Recognition of a dynein light chain by a nanobody

The site on this dynein light chain from Echinostomatoidea poses a problem of mixed chemistry. A helix presents acidic and nonpolar side chains close together, with strands and loops alongside. A binder must cover the nonpolar surface while leaving the neighbouring carboxylates either solvated or suitably paired.

The target sequence is: MDETSAVVQGCTMSDEMLEDAVFTAAEAMEKFEQNRDVATYIKREFDRKHSETWHCIVGRDYGSFISHEAEHFVDFKSGDRAVLLYRTC

The starting nanobody is: QVQLVESGGGLVQAGGSLRLSCTASGRTSSILILAWFRQAPGKEREFLATVRVSNGSAYYMDSVKGRFTISRDKGKNTVYLQMDSLKPEDTAVYYCTALVRDSNAYFYWGQGTQVTVSS

Residues are numbered sequentially along each chain, not by an antibody convention. Every structure and every effect on binding described here comes from computation, not experiment.

At the outset, the nanobody's CDR1 and CDR2 loops face the target helix, which includes Asp15 through Glu30. CDR3 reaches both this helix and the target's N-terminal segment. Each candidate makes one swap in the running best, which is initially the starting nanobody.

(1) The first swap is Ala105Asp, in CDR3. The alanine rests against target Val8, and their backbones share a hydrogen bond. All told, the Ala105Asp variant is predicted to bind the target far more weakly, and it is set aside. No reliable bound arrangement emerges, so its contacts cannot be described. A carboxylate is probably costly to desolvate in a nonpolar spot that suits a methyl group.

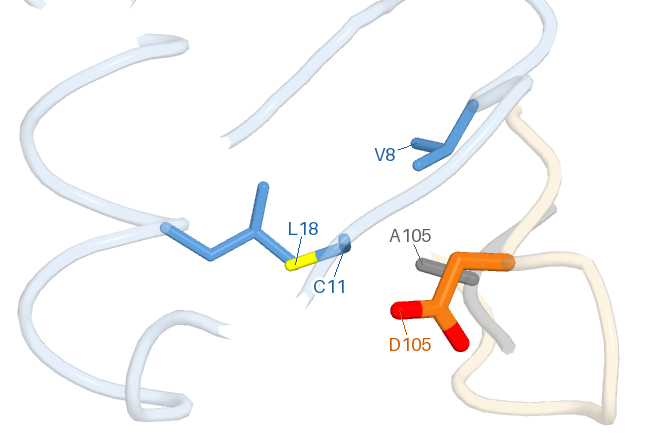
Ala105Asp is shown with target Val8, Cys11 and Leu18, with the old side chain in gray, the new one in orange and target residues in blue. Each close-up shows one of several predicted models, with close polar atoms joined by dashes; the discussion ignores those that don't recur across predictions.

(2) Tyr106Met replaces the next CDR3 residue, whose ring lies against target Val7. The swap probably makes no difference to binding, and the running best stands. Methionine only grazes target Val8, and binder Tyr108 loses its contact with target Thr4. These contacts with the N-terminal segment appear to contribute little.

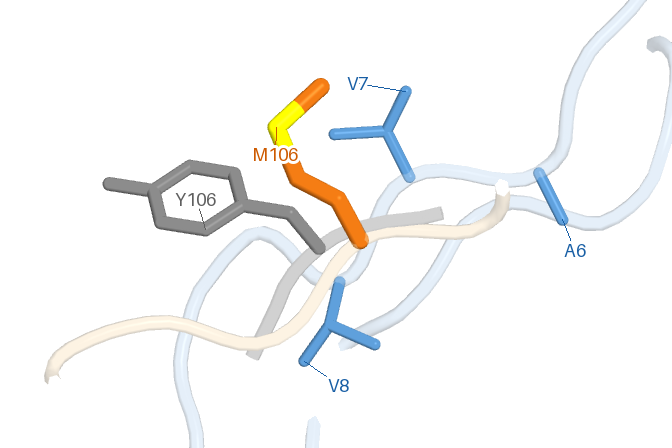
Tyr106Met is shown with target Ala6, Val7 and Val8.

(3) Val100Ser puts a hydroxyl at a CDR3 position that has no persistent contact with the target. In this binder, the swap leaves predicted binding about the same, and it is not kept. Serine likewise stays clear of the target, while the contact between binder Tyr108 and target Thr4 again disappears. The position presumably tolerates a polar group because it lies outside the interface.

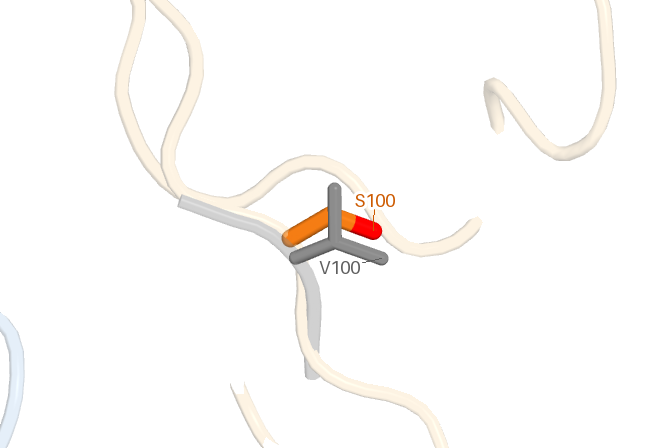
Val100Ser is shown, with no target residue near enough to be drawn.

(4) Tyr59Trp enlarges a CDR2 ring that lies against target Phe23 and Glu27 and hydrogen-bonds to Glu30. Predicted binding of the target improves after the swap, and this candidate becomes the running best. Tryptophan gives up the hydrogen bond but spans target Phe23, Ala26, Glu27 and Glu30. In the framework, binder Glu44 gains a salt bridge to target Arg60, and binder Arg45 gains a salt bridge and a backbone hydrogen bond to target Asp80. The broader indole probably covers the helix more effectively, although the framework contacts may share in the gain.

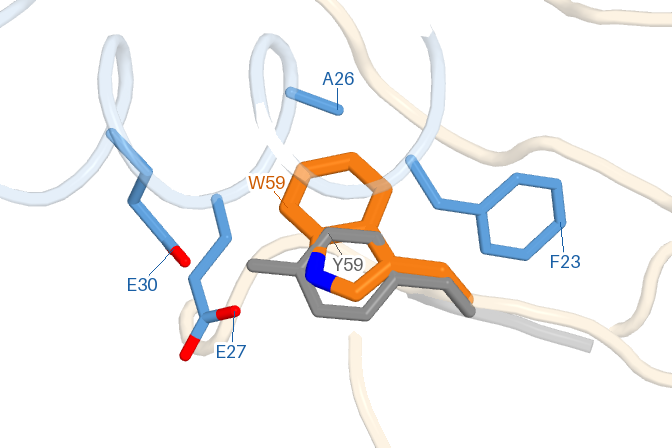
Tyr59Trp is shown with target Phe23, Ala26, Glu27 and Glu30.

(5) Tyr106Asp introduces a charge in place of the CDR3 tyrosine, which in the running best now lies against target Ala6. The result is probably a better binder, and the swap is carried forward with Trp59. Aspartate itself only brushes target Lys77. Elsewhere, binder Leu99 gains contact with target Val22, binder Asn104 with target Val8, and binder Phe107 with target Ser78, while binder Arg45 loses its salt bridge to target Asp80. The aspartate's own contact does not explain the gain, which may come from a resettling of the loop. As with methionine, the ring proves dispensable.

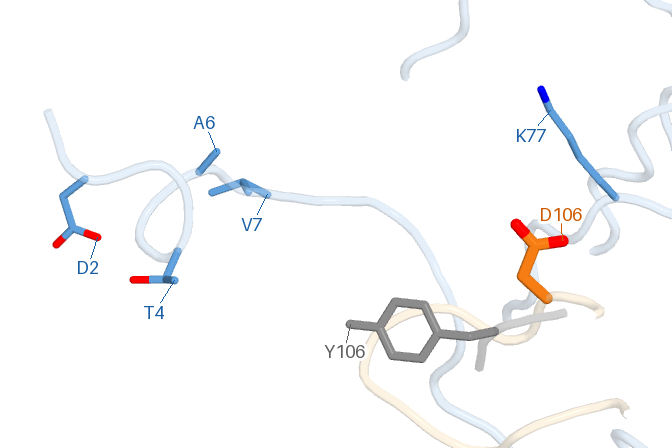
Tyr106Asp is shown with target Asp2, Thr4, Ala6, Val7 and Lys77.

(6) Arg101Leu removes a charge from CDR3. The arginine forms a salt bridge with target Asp15 and a hydrogen bond to the backbone of target Met13. All told, the Arg101Leu variant is expected to bind much more weakly, and Arg101 stays. The variant cannot be placed on the target with confidence. Leucine can neither pair with a carboxylate nor donate a side-chain hydrogen bond, so the loop probably loses an anchor at the start of the helix.

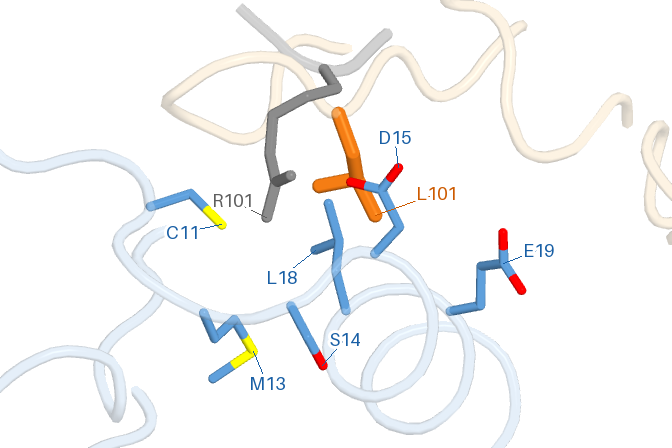
Arg101Leu, overlaid on the earlier design's pose, is shown with target Cys11, Met13, Ser14, Asp15, Leu18 and Glu19.

(7) Phe107Leu exchanges an aromatic side chain for an aliphatic one in CDR3, where the ring meets target Val22 and Ser78. The swap probably impairs binding severely and is dropped. The calculation gives no dependable complex. Nonpolar character alone seems insufficient here, and the reach and flat face of phenylalanine may be needed to fill the space between the target's helix and strand.

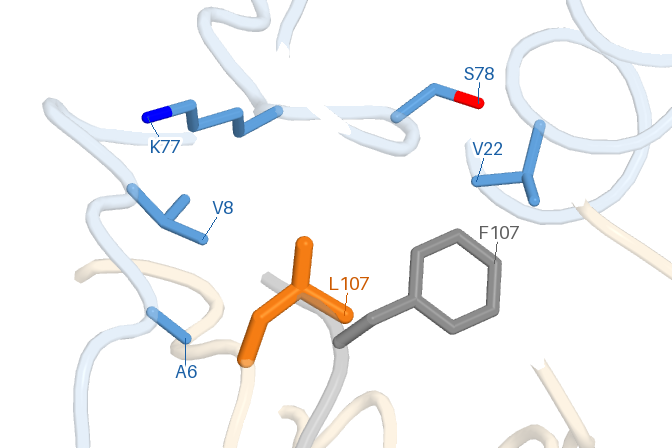
Phe107Leu is shown with target Ala6, Val8, Val22, Lys77 and Ser78.

(8) Thr50Leu replaces a small, partly polar CDR2 residue that touches target Phe23. In this binder, the swap boosts predicted binding, and Leu50 joins Trp59 and Asp106 in the running best. Leucine reaches target Val22 as well as Phe23. Binder Arg45 recovers its salt bridge to target Asp80 and comes against Gly79, while the contacts of binder Asn104 with target Val8 and of binder Phe107 with target Ser78 lapse. A longer hydrocarbon side chain probably matches the nonpolar face of the helix better than one bearing a hydroxyl.

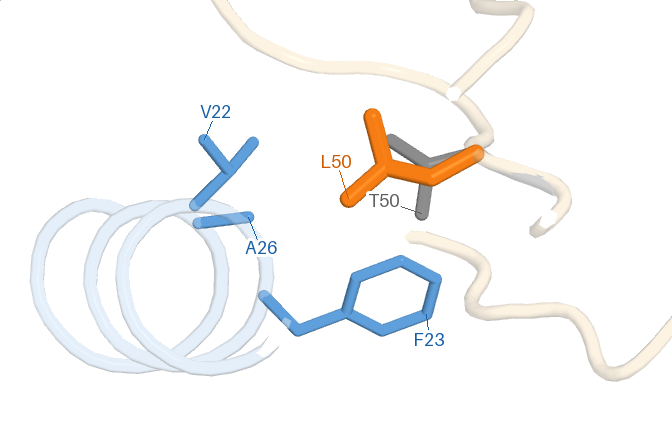
Thr50Leu is shown with target Val22, Phe23 and Ala26.

(9) Arg52Tyr alters a CDR2 residue with a dual role: the arginine lies against target Glu19 and Phe23 and forms salt bridges with Glu19 and Asp20. Modelled binding of the target deteriorates sharply after the swap, which is not adopted. No convincing binding geometry is found. Tyrosine offers a ring and a hydrogen-bond donor, but these apparently cannot replace a positive charge beside the acidic pair.

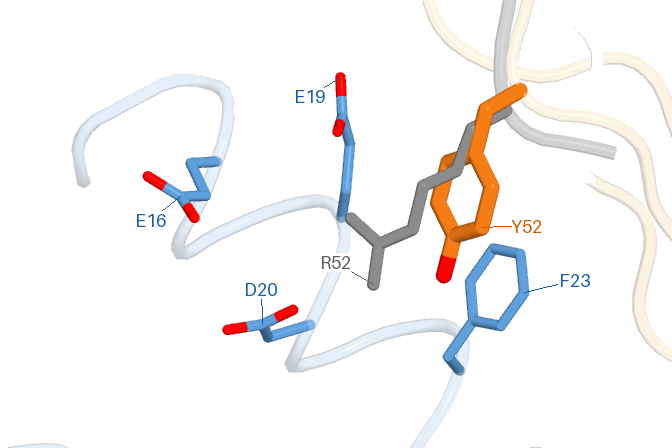
Arg52Tyr, overlaid on the earlier design's pose, is shown with target Glu16, Glu19, Asp20 and Phe23.

(10) Ile33Leu moves a methyl branch in CDR1, where isoleucine sits against target Glu19, Val22 and Phe23. This candidate is probably a worse binder, and the running best keeps isoleucine. Leucine touches the same target residues, though binder Arg45 loses contact with target Gly79. The contacts thus offer little explanation. Isoleucine's branch near the backbone may simply give a closer fit.

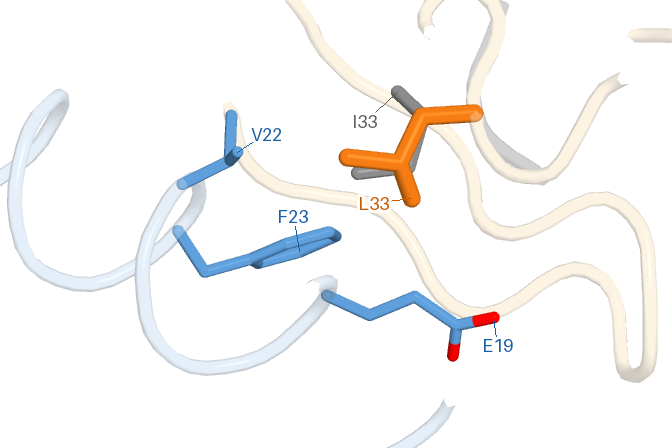
Ile33Leu is shown with target Glu19, Val22 and Phe23.

(11) Ile33Ser places a small polar group in the same position, in place of the hydrocarbon that covers target Glu19, Val22 and Phe23. All told, the Ile33Ser variant binds far more weakly in the prediction and is discarded. Its placement on the target is uncertain. Serine probably leaves a gap over the nonpolar patch and brings a hydroxyl where there is little to pair with.

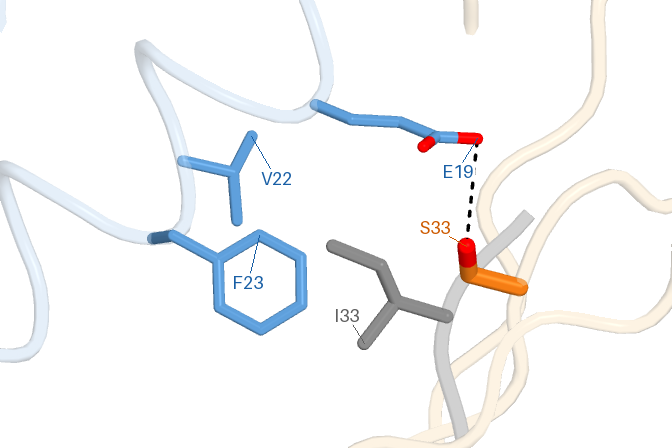
Ile33Ser is shown with target Glu19, Val22 and Phe23.

(12) Leu32Asn substitutes an amide of similar size for the neighbouring CDR1 leucine, which contacts target Asp15, Leu18 and Glu19. The swap probably impairs binding greatly, so Leu32 is retained. Asparagine touches target Glu19 and hydrogen-bonds to it, but no longer rests on Asp15 or Leu18. Binder Ala105 also loses target Leu18, and binder Arg45 loses target Gly79. The new hydrogen bond seems a poor return for uncovering nonpolar surface, even among acidic neighbours.

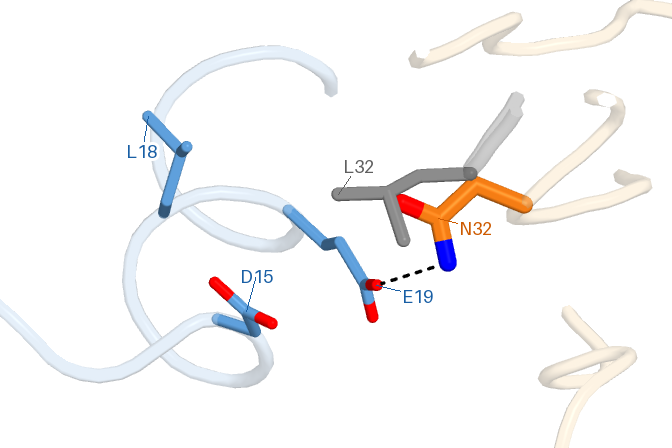
Leu32Asn is shown with target Asp15, Leu18 and Glu19.

(13) Leu99Ala shortens a CDR3 side chain that rests on target Leu18 and Val22. In this binder, the swap is computed to reduce binding drastically, and it is not kept. The model settles on no trustworthy complex. A methyl group is probably too short to reach these helix residues, which would leave a cavity in the nonpolar part of the interface.

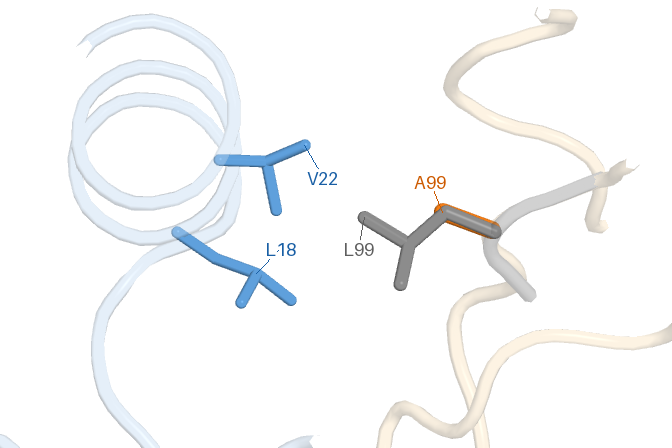
Leu99Ala, overlaid on the earlier design's pose, is shown with target Leu18 and Val22.

(14) Arg52Phe puts a wholly nonpolar ring where arginine pairs with target Glu19 and Asp20 and leans on Phe23. Predicted binding falls steeply after the swap, and the running best is unchanged. As with tyrosine, no secure binding mode results. Any aromatic contact available with target Phe23 seems unable to compensate for leaving the carboxylates without their partner.

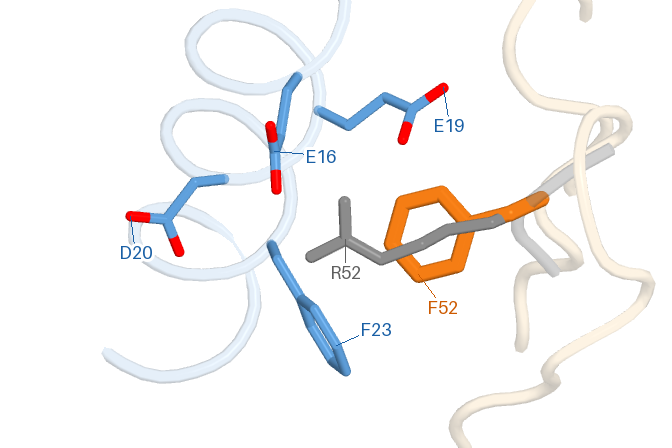
Arg52Phe is shown with target Glu16, Glu19, Asp20 and Phe23.

(15) Ile33Ala trims the CDR1 side chain lying over target Glu19, Val22 and Phe23 without adding polarity. This is probably a much worse binder, and Ile33 remains. The variant has no well-defined position on the target. Because alanine fares as poorly as serine, lost volume is the likelier cause in both cases. The milder penalty for leucine suggests that bulk matters most and exact shape refines the fit.

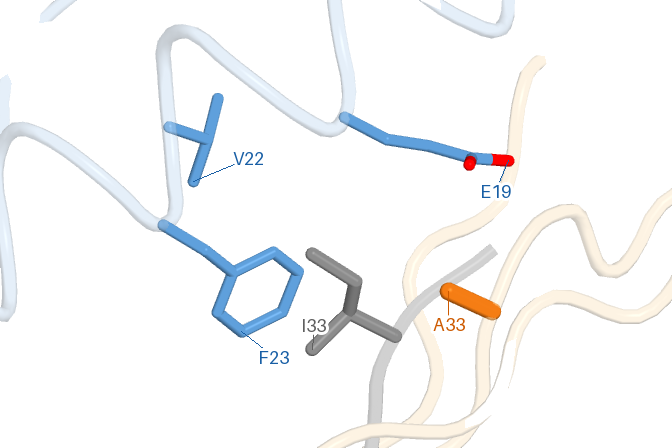
Ile33Ala is shown with target Glu19, Val22 and Phe23.

(16) Asn104Leu makes a CDR3 residue nonpolar at a point where it only skims target Gly10. All told, the Asn104Leu variant is predicted to bind no differently, and it is not carried forward. Leucine makes an equally marginal contact with target Asp75. Added hydrocarbon presumably earns little when there is no surface against which to bury it.

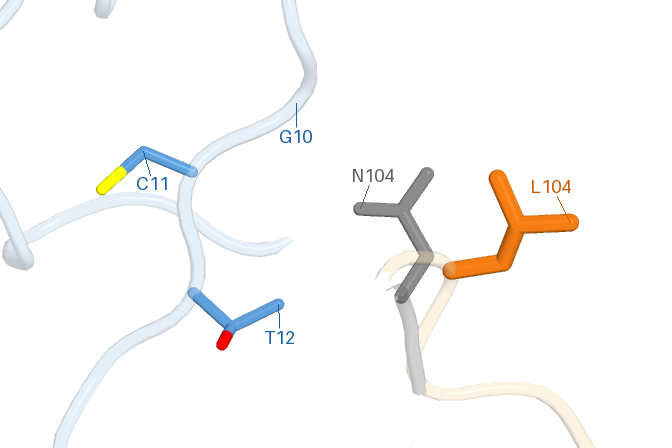
Asn104Leu is shown with target Gly10, Cys11 and Thr12.

(17) Arg52Val installs a short, branched side chain in place of the arginine that bridges to target Glu19 and Asp20 and touches Phe23. The swap probably impairs binding heavily, and arginine is kept. Again the bound arrangement is unresolved. Tyrosine, phenylalanine and valine differ in size and polarity but all lack a positive charge, which points to the lost salt bridges as the common cause.

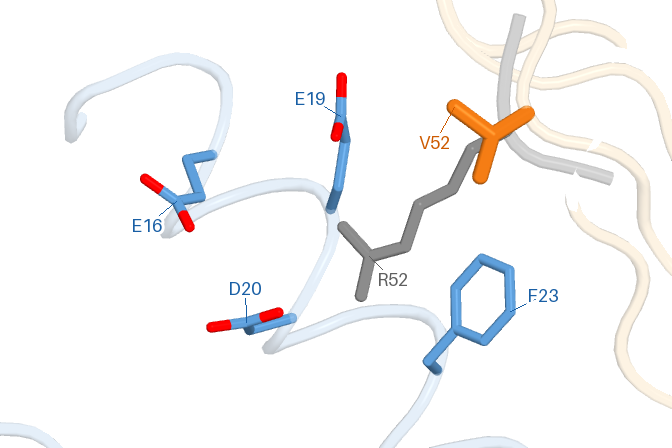
Arg52Val, overlaid on the earlier design's pose, is shown with target Glu16, Glu19, Asp20 and Phe23.

The best design overall is candidate 8, which carries Thr50Leu, Tyr59Trp and Tyr106Asp. It is predicted to bind far better than the starting nanobody, although its modelled interface is only moderately certain.

Its sequence is: QVQLVESGGGLVQAGGSLRLSCTASGRTSSILILAWFRQAPGKEREFLALVRVSNGSAWYMDSVKGRFTISRDKGKNTVYLQMDSLKPEDTAVYYCTALVRDSNADFYWGQGTQVTVSS

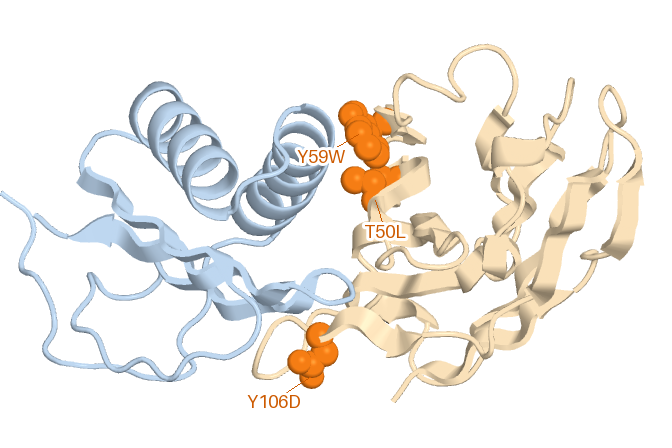
The final complex is shown with the target in pale blue, the binder in pale orange and the side chains that differ from the start as orange spheres.

For this target, the predictions favor close nonpolar coverage of the helix at Leu18, Val22, Phe23 and Ala26. The binder supplies it with leucine at positions 32, 50 and 99, isoleucine at 33, and broad aromatic rings at 59 and 107. At the acidic margins, the predictions favor arginine: binder Arg52 for target Glu19 and Asp20, and binder Arg101 for target Asp15 and the nearby backbone. Framework Phe47, Glu44 and Arg45 extend the modelled interface, but no swap tests them directly.

The changes to avoid are removing either anchoring arginine, shrinking or reshaping the nonpolar side chains at 33, 99 and 107, making position 32 polar, and putting an acid at 105. Positions 100, 104 and 106 appear more permissive, with aspartate preferred at 106 for reasons that may be indirect.